A single aspartate stands out on the first helix of this target, a negative charge in a neighborhood crowded with lysines. The protein is a bacterial plasmid stabilization system protein, and the binder set against it is a nanobody, a single antibody domain that reaches its target mainly through three loops, CDR1 to CDR3. Structures and outcomes alike are computed: every verdict below is a prediction resting on a modeled interface, not a measurement.

Target sequence: MKWEIIYHKDVDDDLKSVGPSAAKRIIHTINKKLTCEPEKFGVPLSHNLKDFQKLRIGDFRLVYQVFQKKVIVFVLAVGPRRDKEIYRSASDRL

Starting nanobody sequence: QVQLVESGGGLVQPGRSLRLSCAASGYTVSKSSSAWYRQAPGKQRELVASIYAVGVTEYADSVKGRFTISRDNGKNTVYLQMNSLKPEDTAVYYCNVGGGAYWGQGTQVTVSS

Predicted structure:
């Protein structure tokens, strides 16, 4: 079963900010890993992001939610792994 | 008000080509991701191809090497070039722009001998 990937409207700007080379690697990883077993690779988040998971992709981090019944992965935010701003950005998108 | 006008569908024989167009007004297509989806009768809709605002493209495995998504920012239009069409490609094709926000009405593609 293949999972549908849906992106928050602000993720396109996240991908622009990381540049086309990094964006290509991030998109490839999303489609390779999260379309098959999306809960296998992520680590659960807490507090206001308790329904979301994080996934490391090189120097970047992805924040996403899995909807099992709908077979959907919702990507909320992408950003540098070392920058806590990704969690602030993700929280602002809720 | 955002409007999407899809065109280019039709009835073709296997192995032939079609080019779908999705002309947008009221929204600049290059500002976000655009995609083509398809839905055959009795089946779930599926993503066929995406083009991200950053310019990266992605394709469903079933169409890789045969289909190409592109956009012409000057015409504010998203395209799907469909080569080597198969009966399994028969579906209503929908364009989607604005990162999922705006959907076209669909255009029928039928591939049959």
């Amino acid at each position: 079963m293949k999972w549908e990937i849906i992106y928050h409207k602000d993720v396109d700007d996240d991908l622009k900010s990381v540049g086309p080379s990094a964006a290509k690697r991030i998109i490839h990883t999303i489609n390779k890993k999260l379309t098959c077993e999306p809960e296998k690779f992520g680590v659960p988040l807490s507090h206001n992001l308790k329904d979301f998971q994080k996934l490391r992709i090189g120097d970047f981090r992805l924040v996403y939610q899995v909807f099992q019944k709908k077979v959907i992965v919702f990507v909320l935010a992408v950003g540098p792994r070392r920058d806590k701003e990704i969690y602030r950005s993700a929280s602002d998108r809720l | 008000q955002v409007q999407l006008v899809e065109s280019g569908g039709g009835l073709v024989q296997p192995g032939r080509s079609l080019r779908l167009s999705c002309a947008a007004s009221g929204y600049t297509v290059s500002k976000s991701s655009s995609a083509w989806y398809r839905q055959a009768p009795g089946k779930q809709r599926e993503l066929v191809a995406s083009i991200y605002a950053v310019g990266v493209t992605e394709y469903a495995d079933s169409v890789k090497g045969r289909f190409t998504i592109s956009r012409d920012n000057g015409k504010n239009t998203v395209y799907l070039q469909m080569n080597s069409l198969k009966p399994e490609d028969t579906a209503v094709y929908y364009c989607n722009v604005g990162g999922g926000a705006y959907w076209g009405q669909g255009t029928q593609v039928t591939v049959s001998s």

Residues are numbered sequentially along each chain shown. The aspartate is the target's Asp12. In the starting model, two stretches of binder backbone hydrogen-bond to it, one at Ser33 in CDR1 and one at Ala53 in CDR2, and Ala53 also packs against it. The rest of CDR2 lies along the target's helices. The binder's Tyr52 hydrogen-bonds to the target's Tyr7 and packs on Tyr7 and Ile27; Val54 rests on Lys16, Pro20 and Ala23; Val56 covers Ala23, Lys24 and Ile27. At the edge, the binder's framework residue Arg45 forms a salt bridge with the target's Glu4. This is the first baseline.

The first design carries A53S + G99S, one substitution in CDR2 and one in CDR3. It is predicted to bind worse than the baseline, which stays in place. Ala53 sits against the target's Asp12, while Gly99 only just reaches the target's Tyr7. With both serines the model finds no placement it can trust, so the new contacts can't be read. Both changes add bulk and polarity, and a tight fit at Ala53 may be part of the trouble, but the pair doesn't show which serine matters.

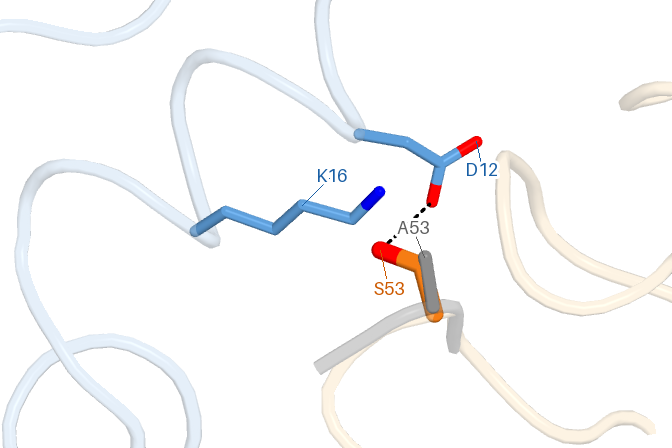
Close-up of A53S, with the old side chain in gray, the new one in orange and the target's Asp12 and Lys16 in blue. Only one of the repeated predictions is pictured each time, with dashes for its possible hydrogen bonds; only those that persist from model to model count as bonds in the text.

The next design makes one substitution in CDR3, G98N. It scores below the baseline, so the starting sequence is kept. Gly98 has no lasting contact with the target, and the model with Asn98 is too uncertain to show a new one. The contacts therefore don't explain the loss. Asparagine is larger and less flexible than glycine, which could disturb the loop, but that is only a guess.

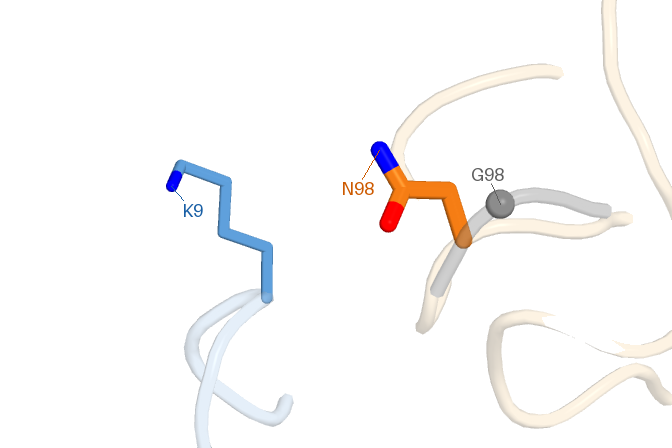
Close-up of G98N, with the target's Lys9 drawn.

A53D + V54F changes two neighbors in CDR2, and together they are predicted to be harmful; the baseline is unchanged. Ala53 packs on the target's Asp12, and Val54 lies on Lys16, Pro20 and Ala23. No dependable pose emerges for the double variant. A plausible reason is charge, since Asp53 would bring a second negative group up to Asp12. Phe54 is also much larger than the valine it replaces, and nothing here separates the two effects.

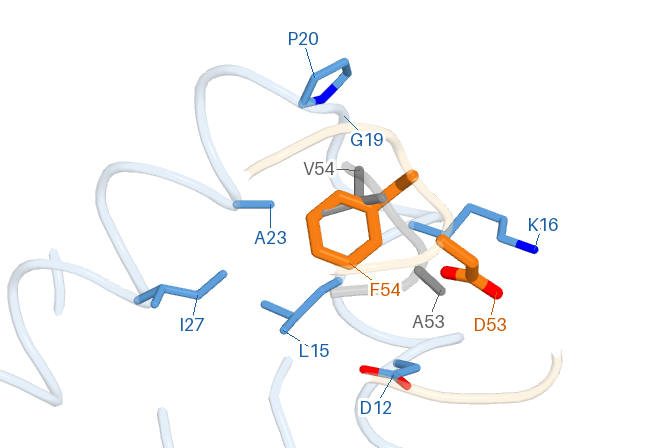
Close-up of V54F and A53D, with the target's Asp12, Leu15, Lys16, Gly19, Pro20, Ala23 and Ile27 drawn.

S30W puts the largest natural side chain into CDR1, and the design is predicted to bind worse than the baseline, which is retained. Ser30 lies at the rim, making only a marginal contact with the target's Lys16. The tryptophan model offers no trustworthy interface to compare. Sheer size is the likeliest problem, though the contacts can't confirm it.

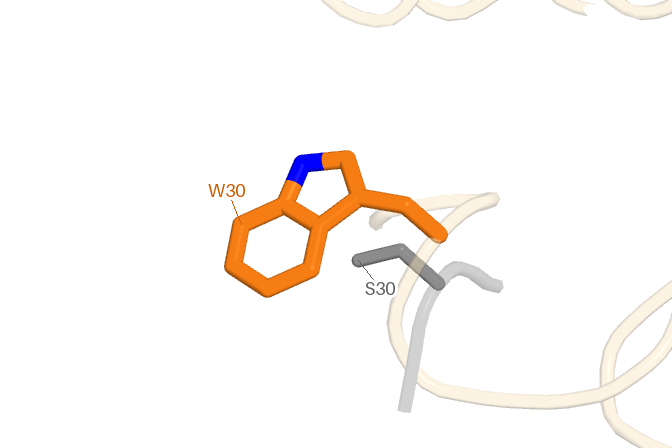
Close-up of S30W, where no target residue is close enough to be drawn.

S30G takes the same CDR1 position the other way, down to no side chain at all. This design scores above the baseline and becomes the new one. Gly30 gives up the faint contact with the target's Lys16 and makes no steady contact of its own. Elsewhere, the side chain of the binder's Gln44 now hydrogen-bonds to the backbone of the target's Lys2, while Val54 no longer packs on Ala23. The gain may come from a freer or less crowded CDR1, but the contacts don't link residue 30 to the change at Gln44.

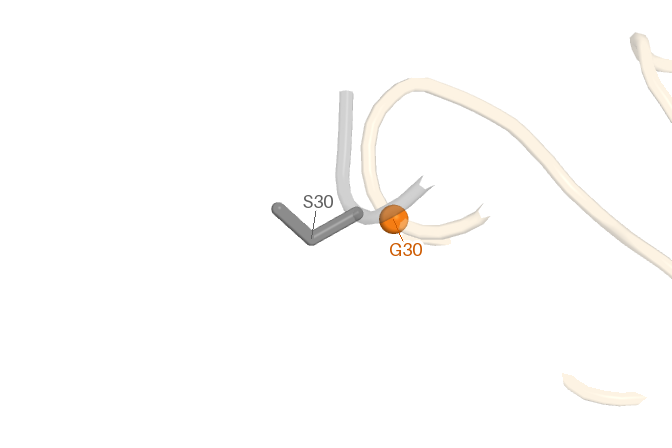
Close-up of S30G, where no target residue is close enough to be drawn.

With Gly30 in place, G98N is tried again, and the design is predicted to bind far worse than the new baseline, which stands. Gly98 still has no steady partner on the target, and Asn98 again leaves the model without a reliable pose. On its own, then, this substitution loses in both backgrounds, and in neither do the contacts say why.

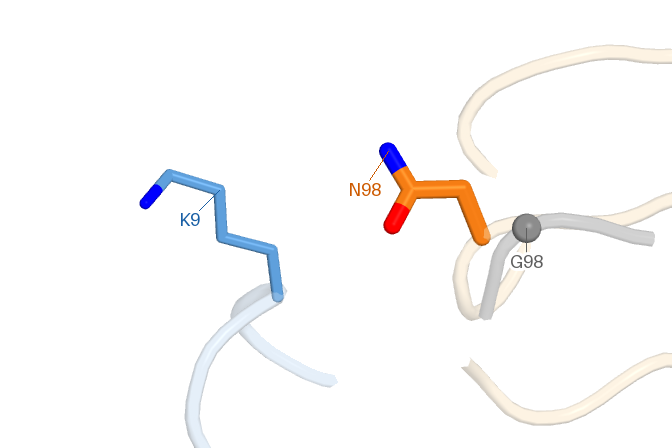
Close-up of G98N in the Gly30 background, with the target's Lys9 drawn.

S33F changes the CDR1 residue whose backbone hydrogen-bonds to the target's Asp12. The substitution is predicted to be strongly harmful, and the baseline remains. The bond belongs to the backbone, so phenylalanine could in principle keep it, yet the model no longer settles on a confident arrangement. The added bulk probably doesn't fit so close to the target.

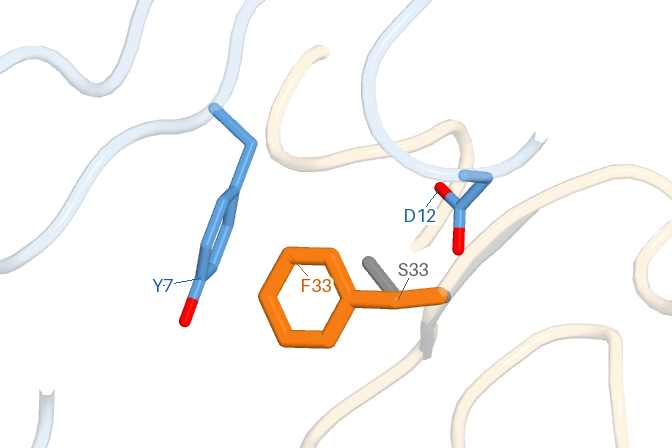
Close-up of S33F, the variant laid onto the earlier design's pose, with the target's Tyr7 and Asp12 drawn.

E58F + G98N pairs a CDR2 substitution with the CDR3 asparagine already seen. The design scores far above the baseline and replaces it. Glu58 packs on the target's Ile27 and His28; Phe58 packs instead on Asn31 and Lys32, farther along the helix. Asn98 comes just within reach of Tyr7 and Lys9. Around them, the binder's Tyr52 adds a hydrogen bond to Asn31, its Asp61 forms a salt bridge with Lys32, and the backbone of Gly99 pairs with that of Tyr7. A broad aromatic face suits the long carbon chain of a lysine, which may be why Phe58 settles there. The credit still belongs to the pair, because E58F has not been tried alone.

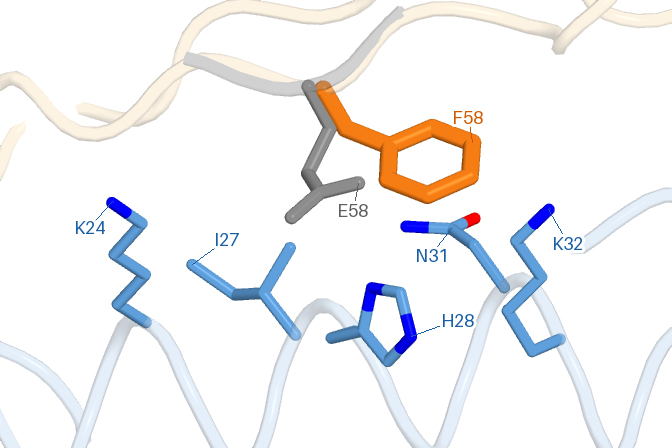
Close-up of E58F, with the target's Lys24, Ile27, His28, Asn31 and Lys32 drawn.

F58A then strips the ring from that position while leaving Asn98 in place. It is predicted to bind far worse, so the baseline keeps Phe58. Ala58 makes only slight contact with the target's Ile27 and Asn31. The losses spread: Tyr52 gives up its hydrogen bond to Asn31, Asp61 its salt bridge with Lys32, and Gln44 its bond to the backbone of Lys2. Alanine is likely too small to cover this end of the helix, and the neighboring contacts seem to depend on that cover.

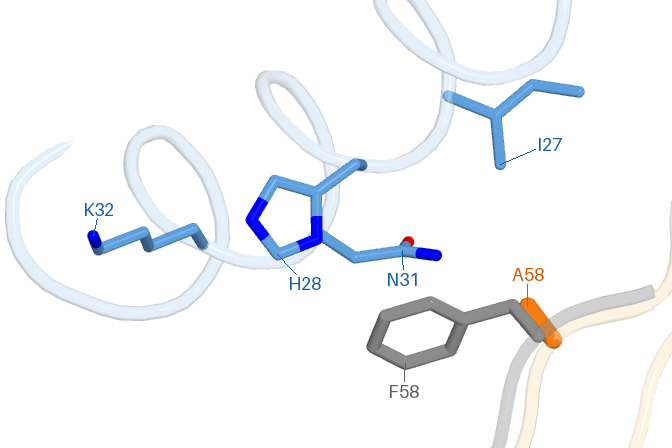
Close-up of F58A, with the target's Ile27, His28, Asn31 and Lys32 drawn.

A53N returns to the CDR2 alanine beside the target's Asp12. The design falls far below the baseline, which is unchanged. Ala53 offers a backbone hydrogen bond and a small packing surface; with Asn53 the model yields no pose worth reading. Asparagine carries no charge, so repulsion can't be the whole story at this position. Lack of room is the simpler inference.

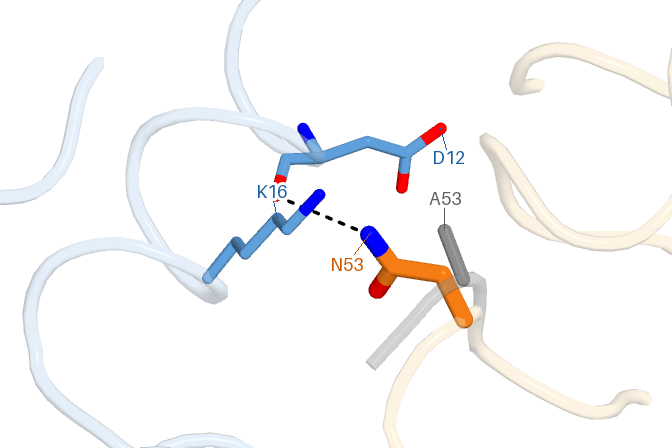
Close-up of A53N, with the target's Asp12 and Lys16 drawn.

Y52N + F58Y alters two aromatic positions in CDR2 at once, and the result is predicted to be severely harmful; the baseline holds. Tyr52 now hydrogen-bonds to the target's Tyr7 and Asn31 and packs on Tyr7, Leu15 and Ile27, while Phe58 covers Asn31 and Lys32. The double variant has no convincing pose. Asn52 can still form hydrogen bonds but has no ring to cover the greasy residues, a likely weakness. How Tyr58 would fare alone is left open.

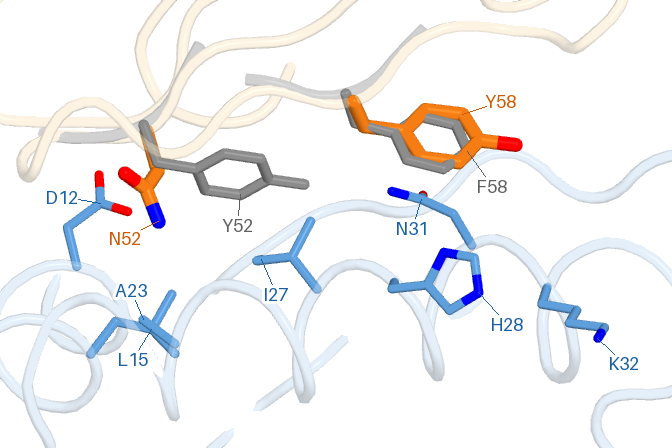
Close-up of Y52N and F58Y, with the target's Asp12, Leu15, Ala23, Ile27, His28, Asn31 and Lys32 drawn.

Y52M isolates the tyrosine position. The design is predicted to bind far worse than the baseline, and Tyr52 is kept. Methionine is greasy and fairly long, so it might cover Leu15 and Ile27, but it lacks the hydroxyl that serves the target's Tyr7 and Asn31. No confident interface forms in the model, and the missing polar group is a reasonable suspect.

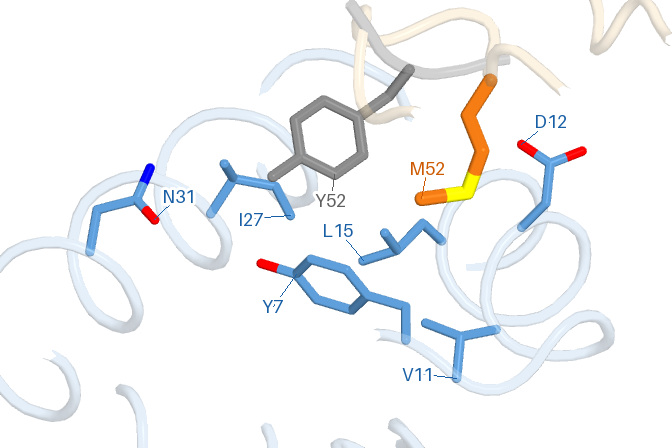
Close-up of Y52M, with the target's Tyr7, Val11, Asp12, Leu15, Ile27 and Asn31 drawn.

S33Y + Y52W enlarges a CDR1 and a CDR2 residue together. It scores far below the baseline, which is not replaced. Here the binder moves to a different pose, in which neither Tyr33 nor Trp52 holds a steady contact with the target. The backbone bond from residue 33 to Asp12 is gone, as are all the contacts of Tyr52, the packing of the binder's Tyr37 on Glu4 and that of Phe58 on Lys32. Added bulk at both positions may push the loops off the site, though the two effects can't be told apart.

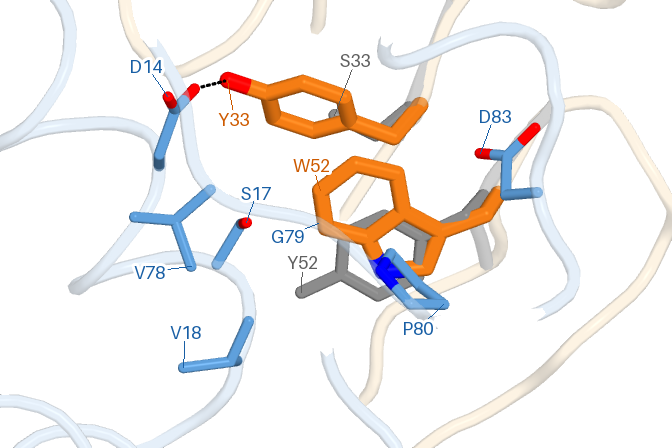
Close-up of Y52W and S33Y, the old binder laid onto the new pose, with the target's Asp14, Ser17, Val18, Val78, Gly79, Pro80 and Asp83 drawn.

Y52I tests a compact, branched, greasy side chain at position 52. Again the prediction is far worse binding, and the baseline is retained. Isoleucine has neither the ring nor the hydroxyl with which Tyr52 meets the target's Tyr7, Leu15, Ile27 and Asn31, and the model finds no settled pose. Grease alone does not appear to be enough here.

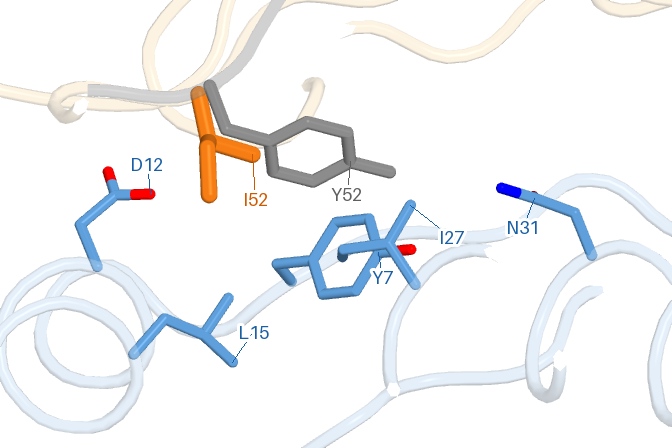
Close-up of Y52I, with the target's Tyr7, Asp12, Leu15, Ile27 and Asn31 drawn.

S32Y places an aromatic residue in CDR1, next door to Ser33. The design is predicted to be helpful, scoring above the baseline and taking its place. Ser32 only grazes the target's Asp12, whereas Tyr32 packs on Lys9. In CDR2, Val54 gains packing on Leu15 and Val56 on Pro20. The larger ring probably reaches a lysine that serine is too short to cover.

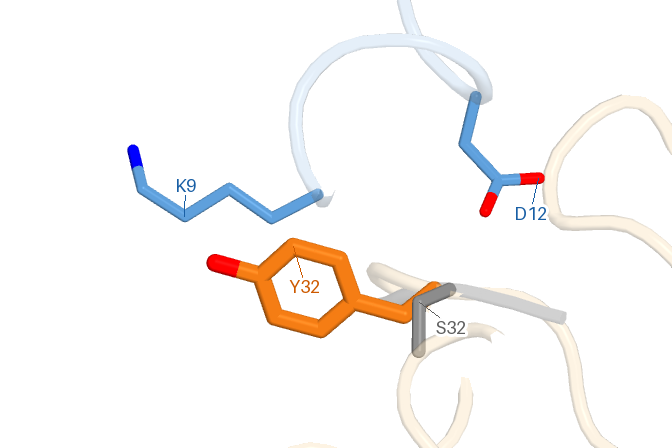
Close-up of S32Y, with the target's Lys9 and Asp12 drawn.

V56Y swaps a CDR2 valine for tyrosine. It is predicted to bind far worse, and the baseline stays as it is. Val56 packs on the target's Pro20, Lys24 and Ile27; Tyr56 keeps Lys24 and Ile27 but loses Pro20, and neighboring Val54 loses Pro20 too. The bigger side chain may hold the loop away from that part of the helix, although so modest a change in contacts hardly accounts for so large a drop.

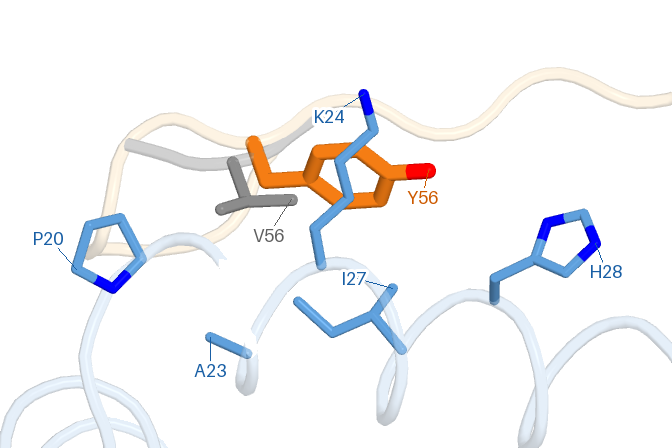
Close-up of V56Y, with the target's Pro20, Ala23, Lys24, Ile27 and His28 drawn.

The best design overall is therefore the one carrying S30G + S32Y + E58F + G98N, predicted to bind far better than the starting nanobody, with a confident modeled interface.

Final nanobody sequence: QVQLVESGGGLVQPGRSLRLSCAASGYTVGKYSSAWYRQAPGKQRELVASIYAVGVTFYADSVKGRFTISRDNGKNTVYLQMNSLKPEDTAVYYCNVNGGAYWGQGTQVTVSS

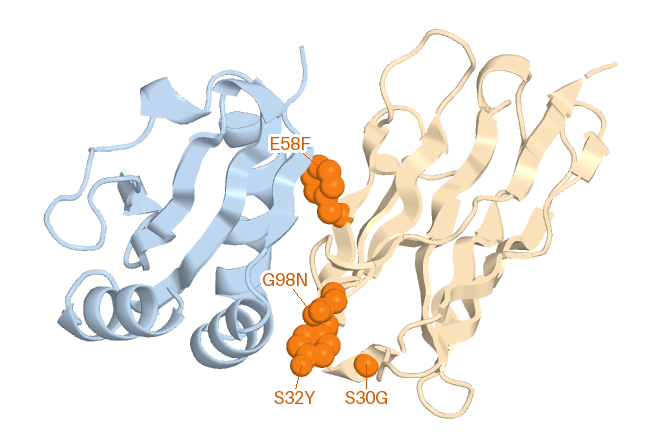
The whole final complex, with the target in pale blue, the binder in pale orange and the side chains that differ from the start as orange spheres.

What the predictions favor is a CDR2 that lies snugly along the target's helices, with a tyrosine at its center. Position 52 wants both ring and hydroxyl, to meet the target's Tyr7, Leu15, Ile27 and Asn31; Asn, Met, Ile and Trp all fare far worse, though Asn and Trp were tried only alongside other changes. Position 53 wants to stay small beside Asp12: Asn fails alone, and Ser and Asp fail in pairs. Position 33 also offers its backbone to Asp12 and seems to tolerate no large aromatic, with Phe failing alone and Tyr in a pair.

Valine suits position 56, where tyrosine is too much, and valine at 54 covers Leu15, Lys16 and Pro20; its one replacement, Phe, came with A53D, so that lesson is softer. Toward the far end of the helix, position 58 favors a broad phenylalanine over Asn31 and Lys32, with Asp61 nearby to pair with the lysine's charge. At the other edge, Arg45 answers Glu4, and Tyr32 covers Lys9.

Position 30 favors glycine over serine, and tryptophan there is best avoided. Asn98 calls for the most caution: it loses twice alone and appears in a winning design only together with Phe58, so it is best treated as part of that pair.